Mutations in a minibinder against a Bacillota nucleotidyltransferase domain-containing protein

The starting design is an 84-residue helical minibinder that lays its second and third helices against a largely helical face of the target, a nucleotidyltransferase domain-containing protein from Bacillota. All structures and effects on binding described here are a prediction model's estimates, and none has been measured.

Target sequence: MNAQTNEIPQQYREDIDKALRILKAEGCTEVYLFGSLAEGRFNEGSDIDLAVKGCPKGKYYKIFGKLLMELNHSVDLIDLDRKNDFVRYIEQEGALLYVQ

Starting design: PPPPSRRDRAQLLLGVAASQLSSSSTYDQVFALIDAIIDVLRREAAERRRAAGEEEATEEEEEEEEREERRFVVNIIRAWQRLQ

The predicted pose of the binder on its target:
Amino acid sequence: MNAQTNEIPQQYREDIDKALRILKAEGCTEVYLFGSLAEGRFNEGSDIDLAVKGCPKGKYYKIFGKLLMELNHSVDLIDLDRKNDFVRYIEQEGALLYVQ
Amino acid sequence: PPPPSRRDRAQLLLGVAASQLSSSSTYDQVFALIDAIIDVLRREAAERRRAAGEEEATEEEEEEEEREERRFVVNIIRAWQRLQ
Repeated sequence: MNAQTNEIPQQYREDIDKALRILKAEGCTEVYLFGSLAEGRFNEGSDIDLAVKGCPKGKYYKIFGKLLMELNHSVDLIDLDRKNDFVRYIEQEGALLYVQ
Repeated sequence: PPPPSRRDRAQLLLGVAASQLSSSSTYDQVFALIDAIIDVLRREAAERRRAAGEEEATEEEEEEEEREERRFVVNIIRAWQRLQ
């Protein structure tokens, strides 16, 4: 994780590191944080909001399910290679924090 | 009676999937169940397109189908986690 993620609580950082290992092992090339953790708005029960590029086609739901089963916090996963209104919104708002 | 709505169909499949879960279900068993149901959902979407004379999903249809699949995965994993 880069220096911008050092402010995140240790429990979340451990889950983010695990998520990175899973995502890279599944073949995703870029991983980003978004949402409250990326913006420094930490609340009890905050979700880990992740966005990815370069993941193998057709594996999204398995990768997402693996994160849900293995992480201790609630997680969301957005595939940035999809071209839909939500992805355009996230990229336009500039809320993505590159992690790896 | 009229066929169930797409949302009603997904709810039925979720109930069937959840009934297969137990506290002893392994990760592989849970994902085998998810795979089977996702295949059903994808087949039904393709059949609806064929009945409408369409060859490929529109961008809107793809977004909705992915949203359905995502919700299904979340709901099944949550159901399994409650049994743990």

On the binder's second helix, Tyr27 and Phe31 cover target Met69, while Ile34, Asp35 and Ile38 gather around target Tyr61. The third helix runs from Glu62 and Glu66, both paired with target Arg82, through Arg70, paired with target Asp76, to Ile77 and Trp80 beside target Met69.

1. F31R/E63N/E69D/R70L alters binder residues across the interface. Phe31 rests on target Lys62, Gly65 and Met69, Glu63 meets target Asn84, and Glu69 grazes target Tyr61. Arg70 hydrogen-bonds to target Tyr60, lies against Phe64 and pairs with Asp76. The variant is predicted to bind worse and has no reliable placement. Losing an aromatic cover and a salt bridge could each contribute.

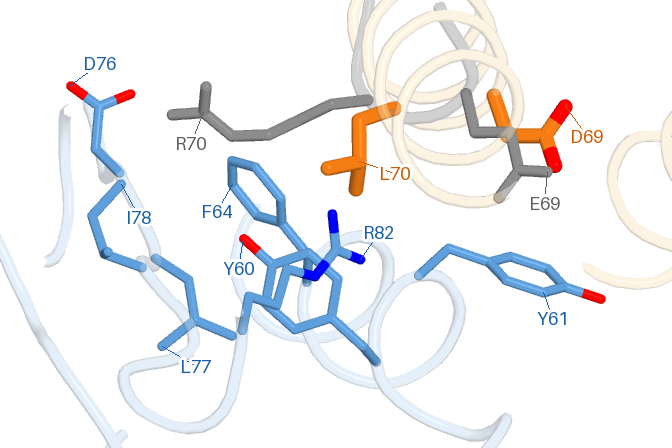
R70L and E69D near target Tyr60, Tyr61, Asp76 and Arg82, with old side chains gray, new ones orange and target residues blue. Throughout, dashed lines are the polar contacts of just the one model drawn; a bond that most other predictions lack is treated as absent in the text.

2. D35L/I38V/R70S/V73I replaces Arg70 and three binder residues touching target Tyr61, of which Asp35 supplies a hydrogen bond. The result is a predicted loss, with the binding mode uncertain. Leucine cannot make that hydrogen bond and serine cannot make Arg70's salt bridge, although neither effect is isolated.

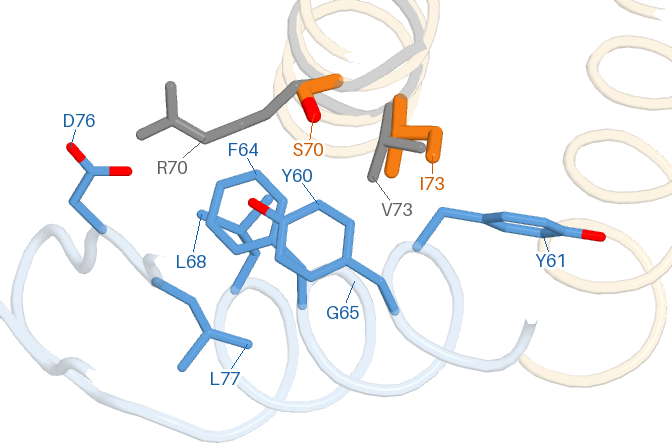
R70S and V73I, laid onto the earlier design's pose, near target Tyr60, Tyr61, Phe64 and Asp76.

3. I38M changes a second-helix residue that leans on target Tyr61. The variant scores level with the starting design. Methionine only brushes the ring, while binder Val73 picks up target Phe64, so close packing at position 38 appears dispensable.

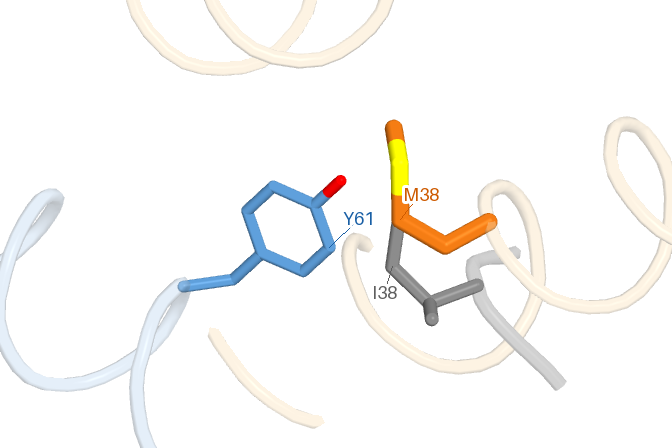
I38M beside target Tyr61.

4. E62V removes a third-helix salt bridge to target Arg82. Predicted binding is essentially unchanged, though the model cannot place the variant with confidence. The bridge may be redundant, since binder Glu66 engages the same arginine in the starting design.

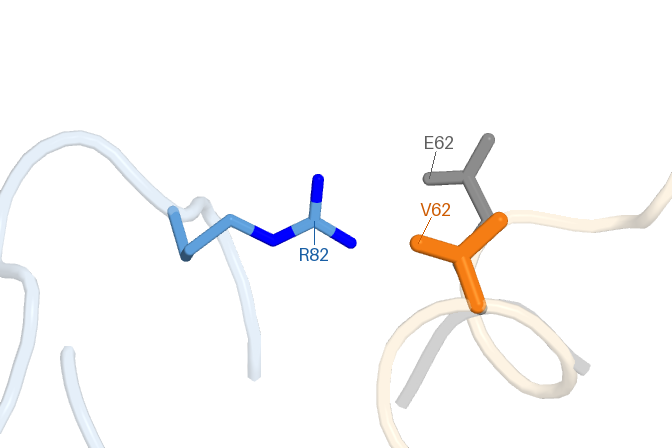
E62V, laid onto the earlier design's pose, beside target Arg82.

5. R42K/E63L/R70T/V73L again replaces the binder's partner for target Asp76, along with Glu63 at target Asn84 and two neighbours of target Tyr61, the marginal Arg42 and the closer Val73. It scores below the starting design and yields no dependable pose. Leucine, serine and threonine at position 70 have now all accompanied losses, which suggests a need for positive charge there.

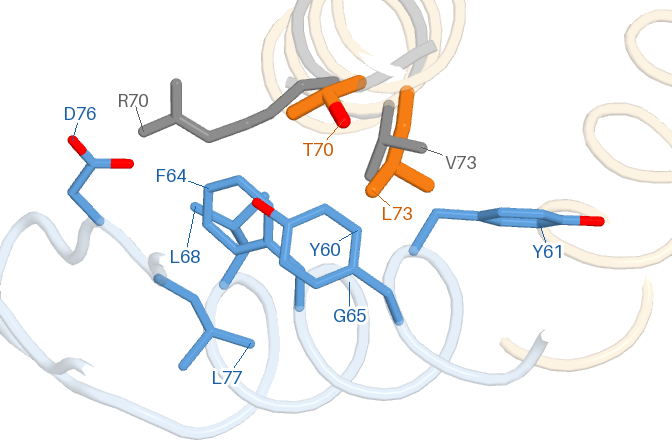
R70T and V73L near target Tyr60, Tyr61, Phe64 and Asp76.

6. D35Q/I38V/R43E/V74A changes binder Asp35 and Ile38 at target Tyr61, Val74 at target Phe64, and Arg43, which has no lasting contact. The variant is predicted to bind worse, and its position on the target is unresolved. Smaller side chains at 38 and 74 may leave the two target rings poorly covered, but the other mutations could also matter.

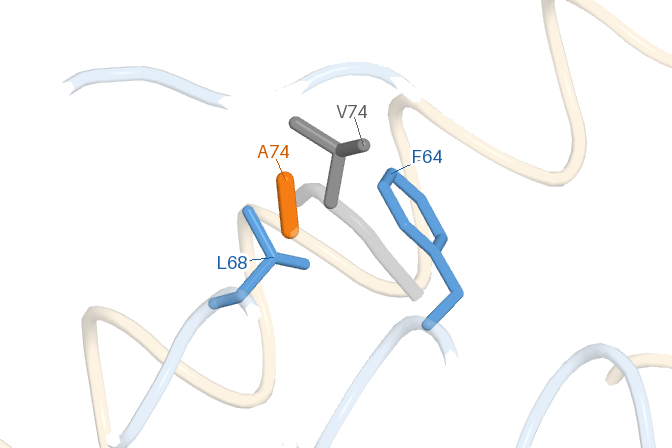
V74A beside target Phe64 and Leu68.

7. E69R reverses the charge of a third-helix residue that makes only glancing contact with target Tyr61. It brings a large predicted gain and becomes the best design so far. Arg69 lies against Tyr61 and hydrogen-bonds to it, despite approaching the like charge of target Arg82. Binder Glu66 also bonds to Tyr61, and binder Tyr27 shifts from target Lys66 to Glu70. The long arginine side chain probably covers the ring well and may help seat this acidic stretch of helix.

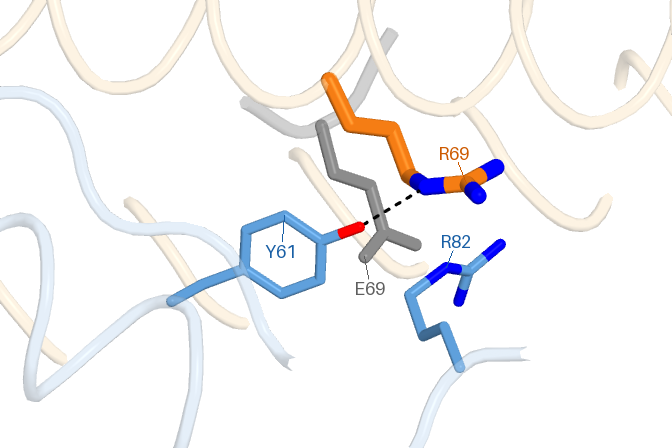
E69R with target Tyr61 and Arg82.

8. E59L/E66R removes two acids from the binder's third helix. In the best design so far, Glu59 pairs with target Arg88 and bonds to the backbone of Asp85, while Glu66 links target Tyr61 and Arg82. A large predicted loss follows. Both new residues lie against target Phe86, and both salt bridges are gone. Nonpolar contact seems a poor substitute for charge pairing here, and Arg66 may also be repelled by target Arg82.

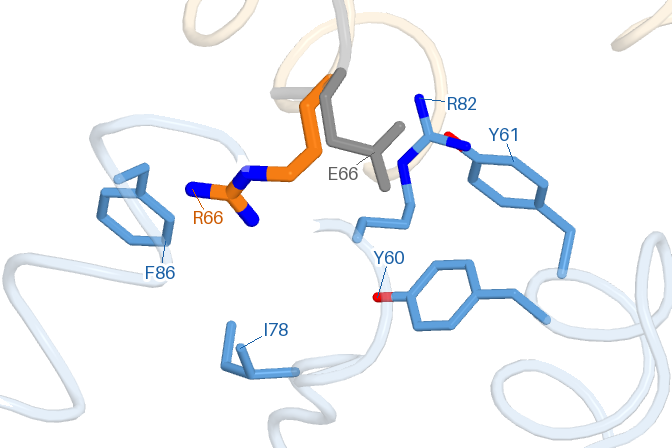
E66R near target Tyr61, Arg82 and Phe86.

9. E63D/I77Q shortens binder Glu63, which touches target Asn84 and the backbone of Asp85, and replaces Ile77, which sits over target Gly65, Leu68 and Met69. The variant scores far below the best design so far, with no trustworthy pose. A polar amide on that nonpolar patch is a plausible cause, although the shorter acid may contribute.

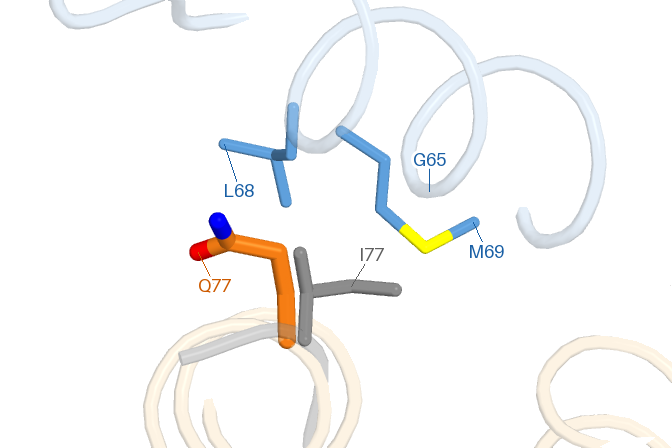
I77Q with target Gly65, Leu68 and Met69.

10. I38A/I77F trims the binder side chain at target Tyr61 and enlarges the one over target Gly65, Leu68 and Met69. It is predicted to bind much worse and is not reliably docked. Phenylalanine is nonpolar but may be too bulky where the helices approach closely; the cost of Ala38 cannot be separated out.

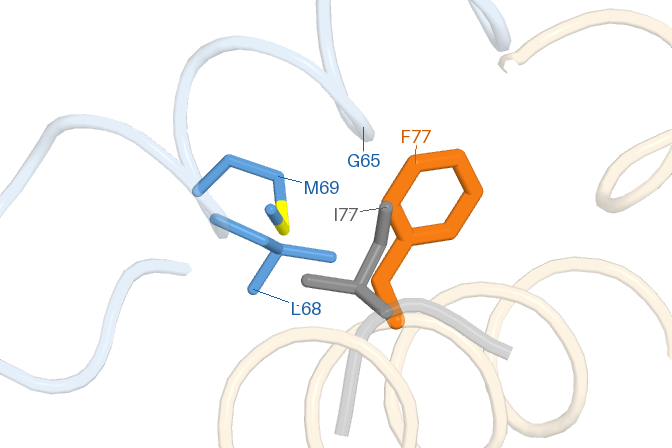
I77F with target Gly65, Leu68 and Met69.

11. F31Y/I77V adds a hydroxyl to the binder ring lying over target Lys62, Gly65, Lys66 and Met69, and removes one carbon from Ile77 on the adjoining patch. The variant scores far above the best design so far and replaces it. Tyr31 hydrogen-bonds to target Glu70, and Val77 keeps Leu68 and Met69; neither now touches Gly65. Binder Arg70 gains a bond to the backbone of target Leu77, while binder Glu66 and Arg69 lose theirs to Tyr61. The pair may let the helices settle more favorably, but the credit cannot be divided.

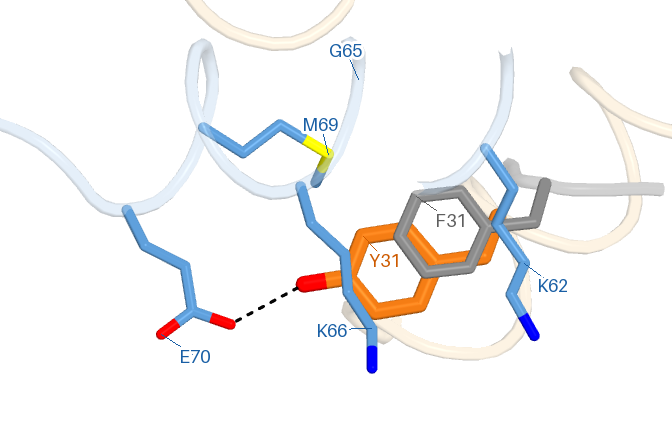
F31Y with target Lys62, Gly65, Lys66, Met69 and Glu70.

12. E66D/R70K/V74R/Q81K changes four positions along the binder's third helix. Glu66 pairs with target Arg82, Arg70 binds target Tyr60, Asp76 and the Leu77 backbone, Val74 touches target Phe64, and Gln81 skims target Leu68. This is a predicted gain, and all four mutations are carried forward. Asp66 keeps the salt bridge and bonds to target Tyr61. Lys70 retains Asp76 and the Leu77 backbone while lying against Tyr60, Tyr61 and Phe64. Arg74 stays on Phe64, adds a second bridge to Asp76 and bonds to the target Val75 backbone, and Lys81 reaches the Leu68 backbone. These additions presumably outweigh the losses, which include binder Tyr31's bond to target Glu70.

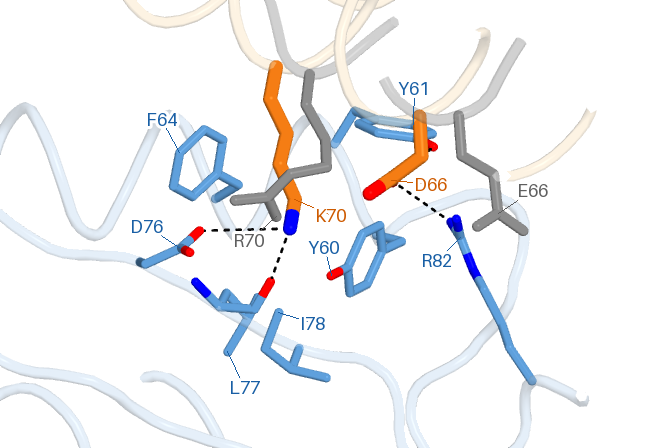
R70K and E66D near target Tyr60, Tyr61, Phe64, Asp76 and Arg82.

13. A52R changes a second-helix residue with no persistent target contact. The predicted effect is neutral. Arg52 also stays clear of the target, and a new contact between binder Arg74 and target Leu68 brings no evident benefit.

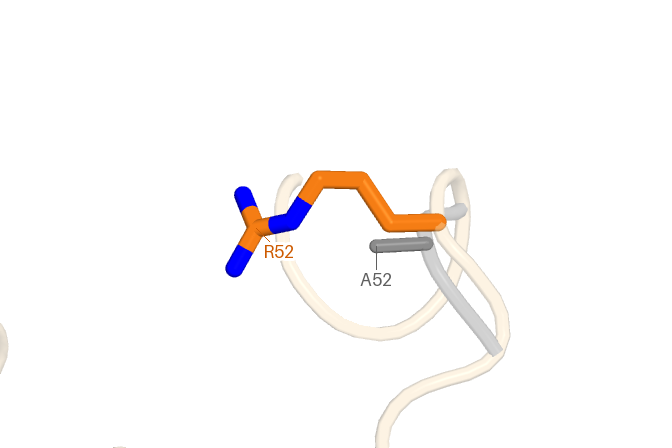
A52R, with no target residue near enough to draw.

14. D35E/R69E/R74V/W80Y restores two starting residues and makes two conservative changes. Binder Asp35 touches target Lys62, Arg69 rests on target Tyr61, and Trp80 on target Met69, while Arg74 binds target Phe64, Val75 and Asp76. The variant is predicted to bind worse than the best design so far. All four positions keep their packing partners, and Glu69 even hydrogen-bonds to Tyr61, but Val74 forfeits the salt bridge and backbone bond. That is a likely cost, as is undoing E69R, whose benefit may therefore involve more than a hydrogen bond.

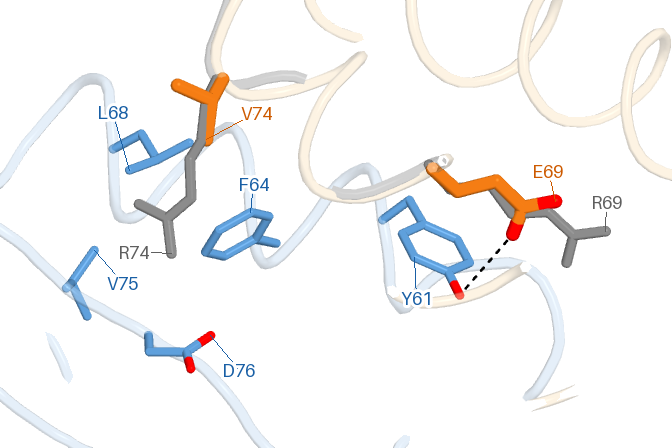
R74V and R69E near target Tyr61, Phe64, Val75 and Asp76.

15. Y27K/I38M replaces binder Tyr27, against target Met69 and Glu70, and Ile38, against target Tyr61. It scores on a par with the best design so far, which is retained. Lys27 keeps Met69 and pairs with Glu70, and Met38 stays on Tyr61. The salt bridge may simply offset the loss of the ring.

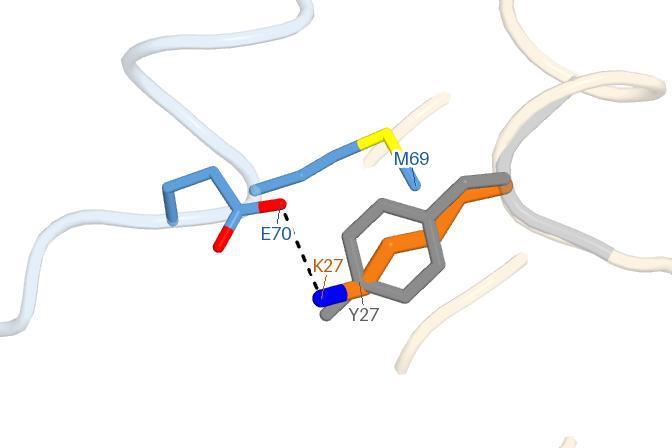
Y27K with target Met69 and Glu70.

16. I34Q/E62Y/R74V/V77M alters binder Ile34, loosely near target Tyr61, Lys62 and Gly65, and Glu62, now without a stable contact. It also replaces Arg74 at target Asp76 and Val77 on target Leu68 and Met69. The outcome is a large predicted loss. Gln34 bonds to the target Tyr61 backbone and Tyr62 to target Arg82, but Val74 again lacks the arginine's polar contacts. Met77 trades Leu68 for Gly65, and binder Val30 and Tyr31 lose target Met69, suggesting that the longer side chain disturbs the surrounding packing.

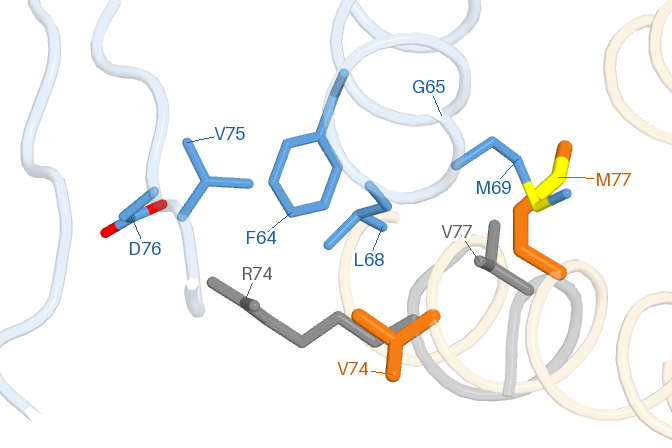
R74V and V77M near target Phe64, Gly65, Leu68, Met69 and Asp76.

17. I38M/A52R combines mutations at the binder residue beside target Tyr61 and at one away from the interface. Predicted binding stays about the same, and neither is kept. Met38 maintains the ring contact. Binder Asp35 gains a salt bridge to target Lys62 and binder Glu63 a bond to the target Asp85 backbone; the contacts do not explain why these add nothing.

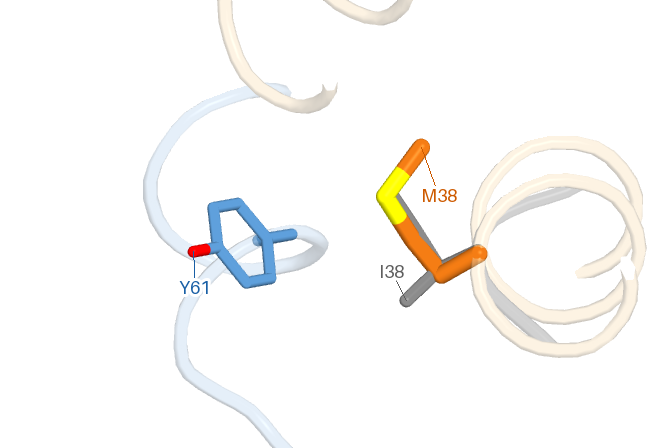
I38M next to target Tyr61.

18. S23P changes a binder loop residue that does not hold any target contact. There is no appreciable predicted change. Pro23 likewise stays off the target, and the loop appears to tolerate its rigidity.

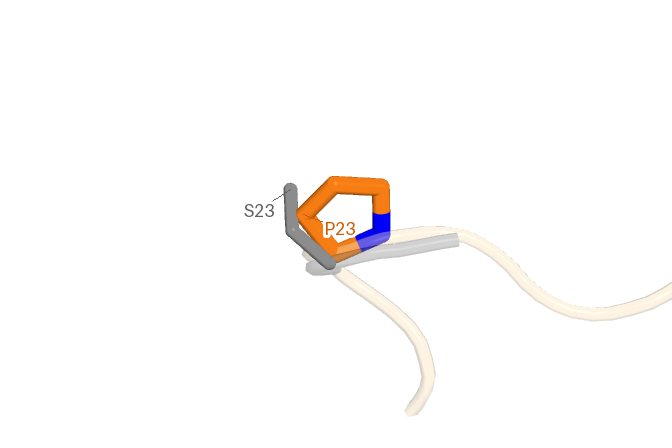
S23P, with no target residue close enough to show.

The best design overall is variant 12, which carries F31Y/E66D/E69R/R70K/V74R/I77V/Q81K. It is predicted to bind far better than the starting design, and its interface is modelled with confidence.

Final design: PPPPSRRDRAQLLLGVAASQLSSSSTYDQVYALIDAIIDVLRREAAERRRAAGEEEATEEEEEEEDRERKRFVRNIVRAWKRLQ

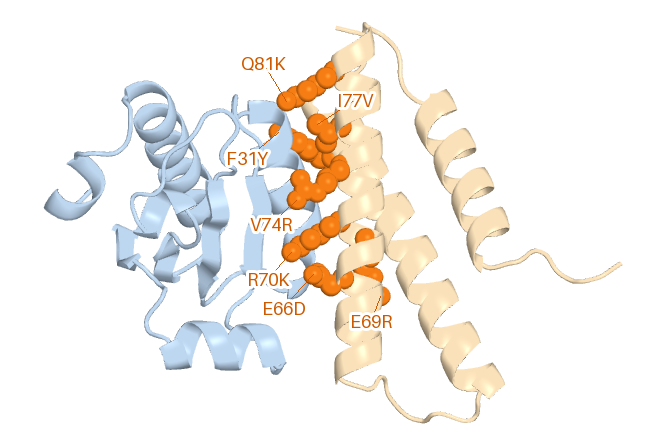
The final complex, with the target pale blue, the binder pale orange and side chains that differ from the start as orange spheres.

The predictions favor a binder that covers the target's exposed rings and nonpolar patch while matching the charges beside them. Target Leu68 and Met69 suit a small branched residue at binder position 77, with Tyr27, Val30, Tyr31 and Trp80 surrounding the methionine. Target Tyr61 favors arginine over glutamate at binder position 69, the only gain traced to a single mutation. Long basic side chains at binder positions 70 and 74 can cross target Phe64, pair with Asp76 and bond to the neighbouring strand backbone, while Lys81 reaches the backbone of target Leu68. Acids at binder positions 59 and 66 complement target Arg88 and Arg82.

The predictions disfavor uncharged residues at binder position 70, a return to valine at 74, polar or larger side chains at 77, and loss of the acids at 59 and 66, although each was tested only alongside other mutations. Methionine at 38, arginine at 52, proline at 23 and, paired with Met38, lysine at 27 appear tolerated but offer no predicted advantage.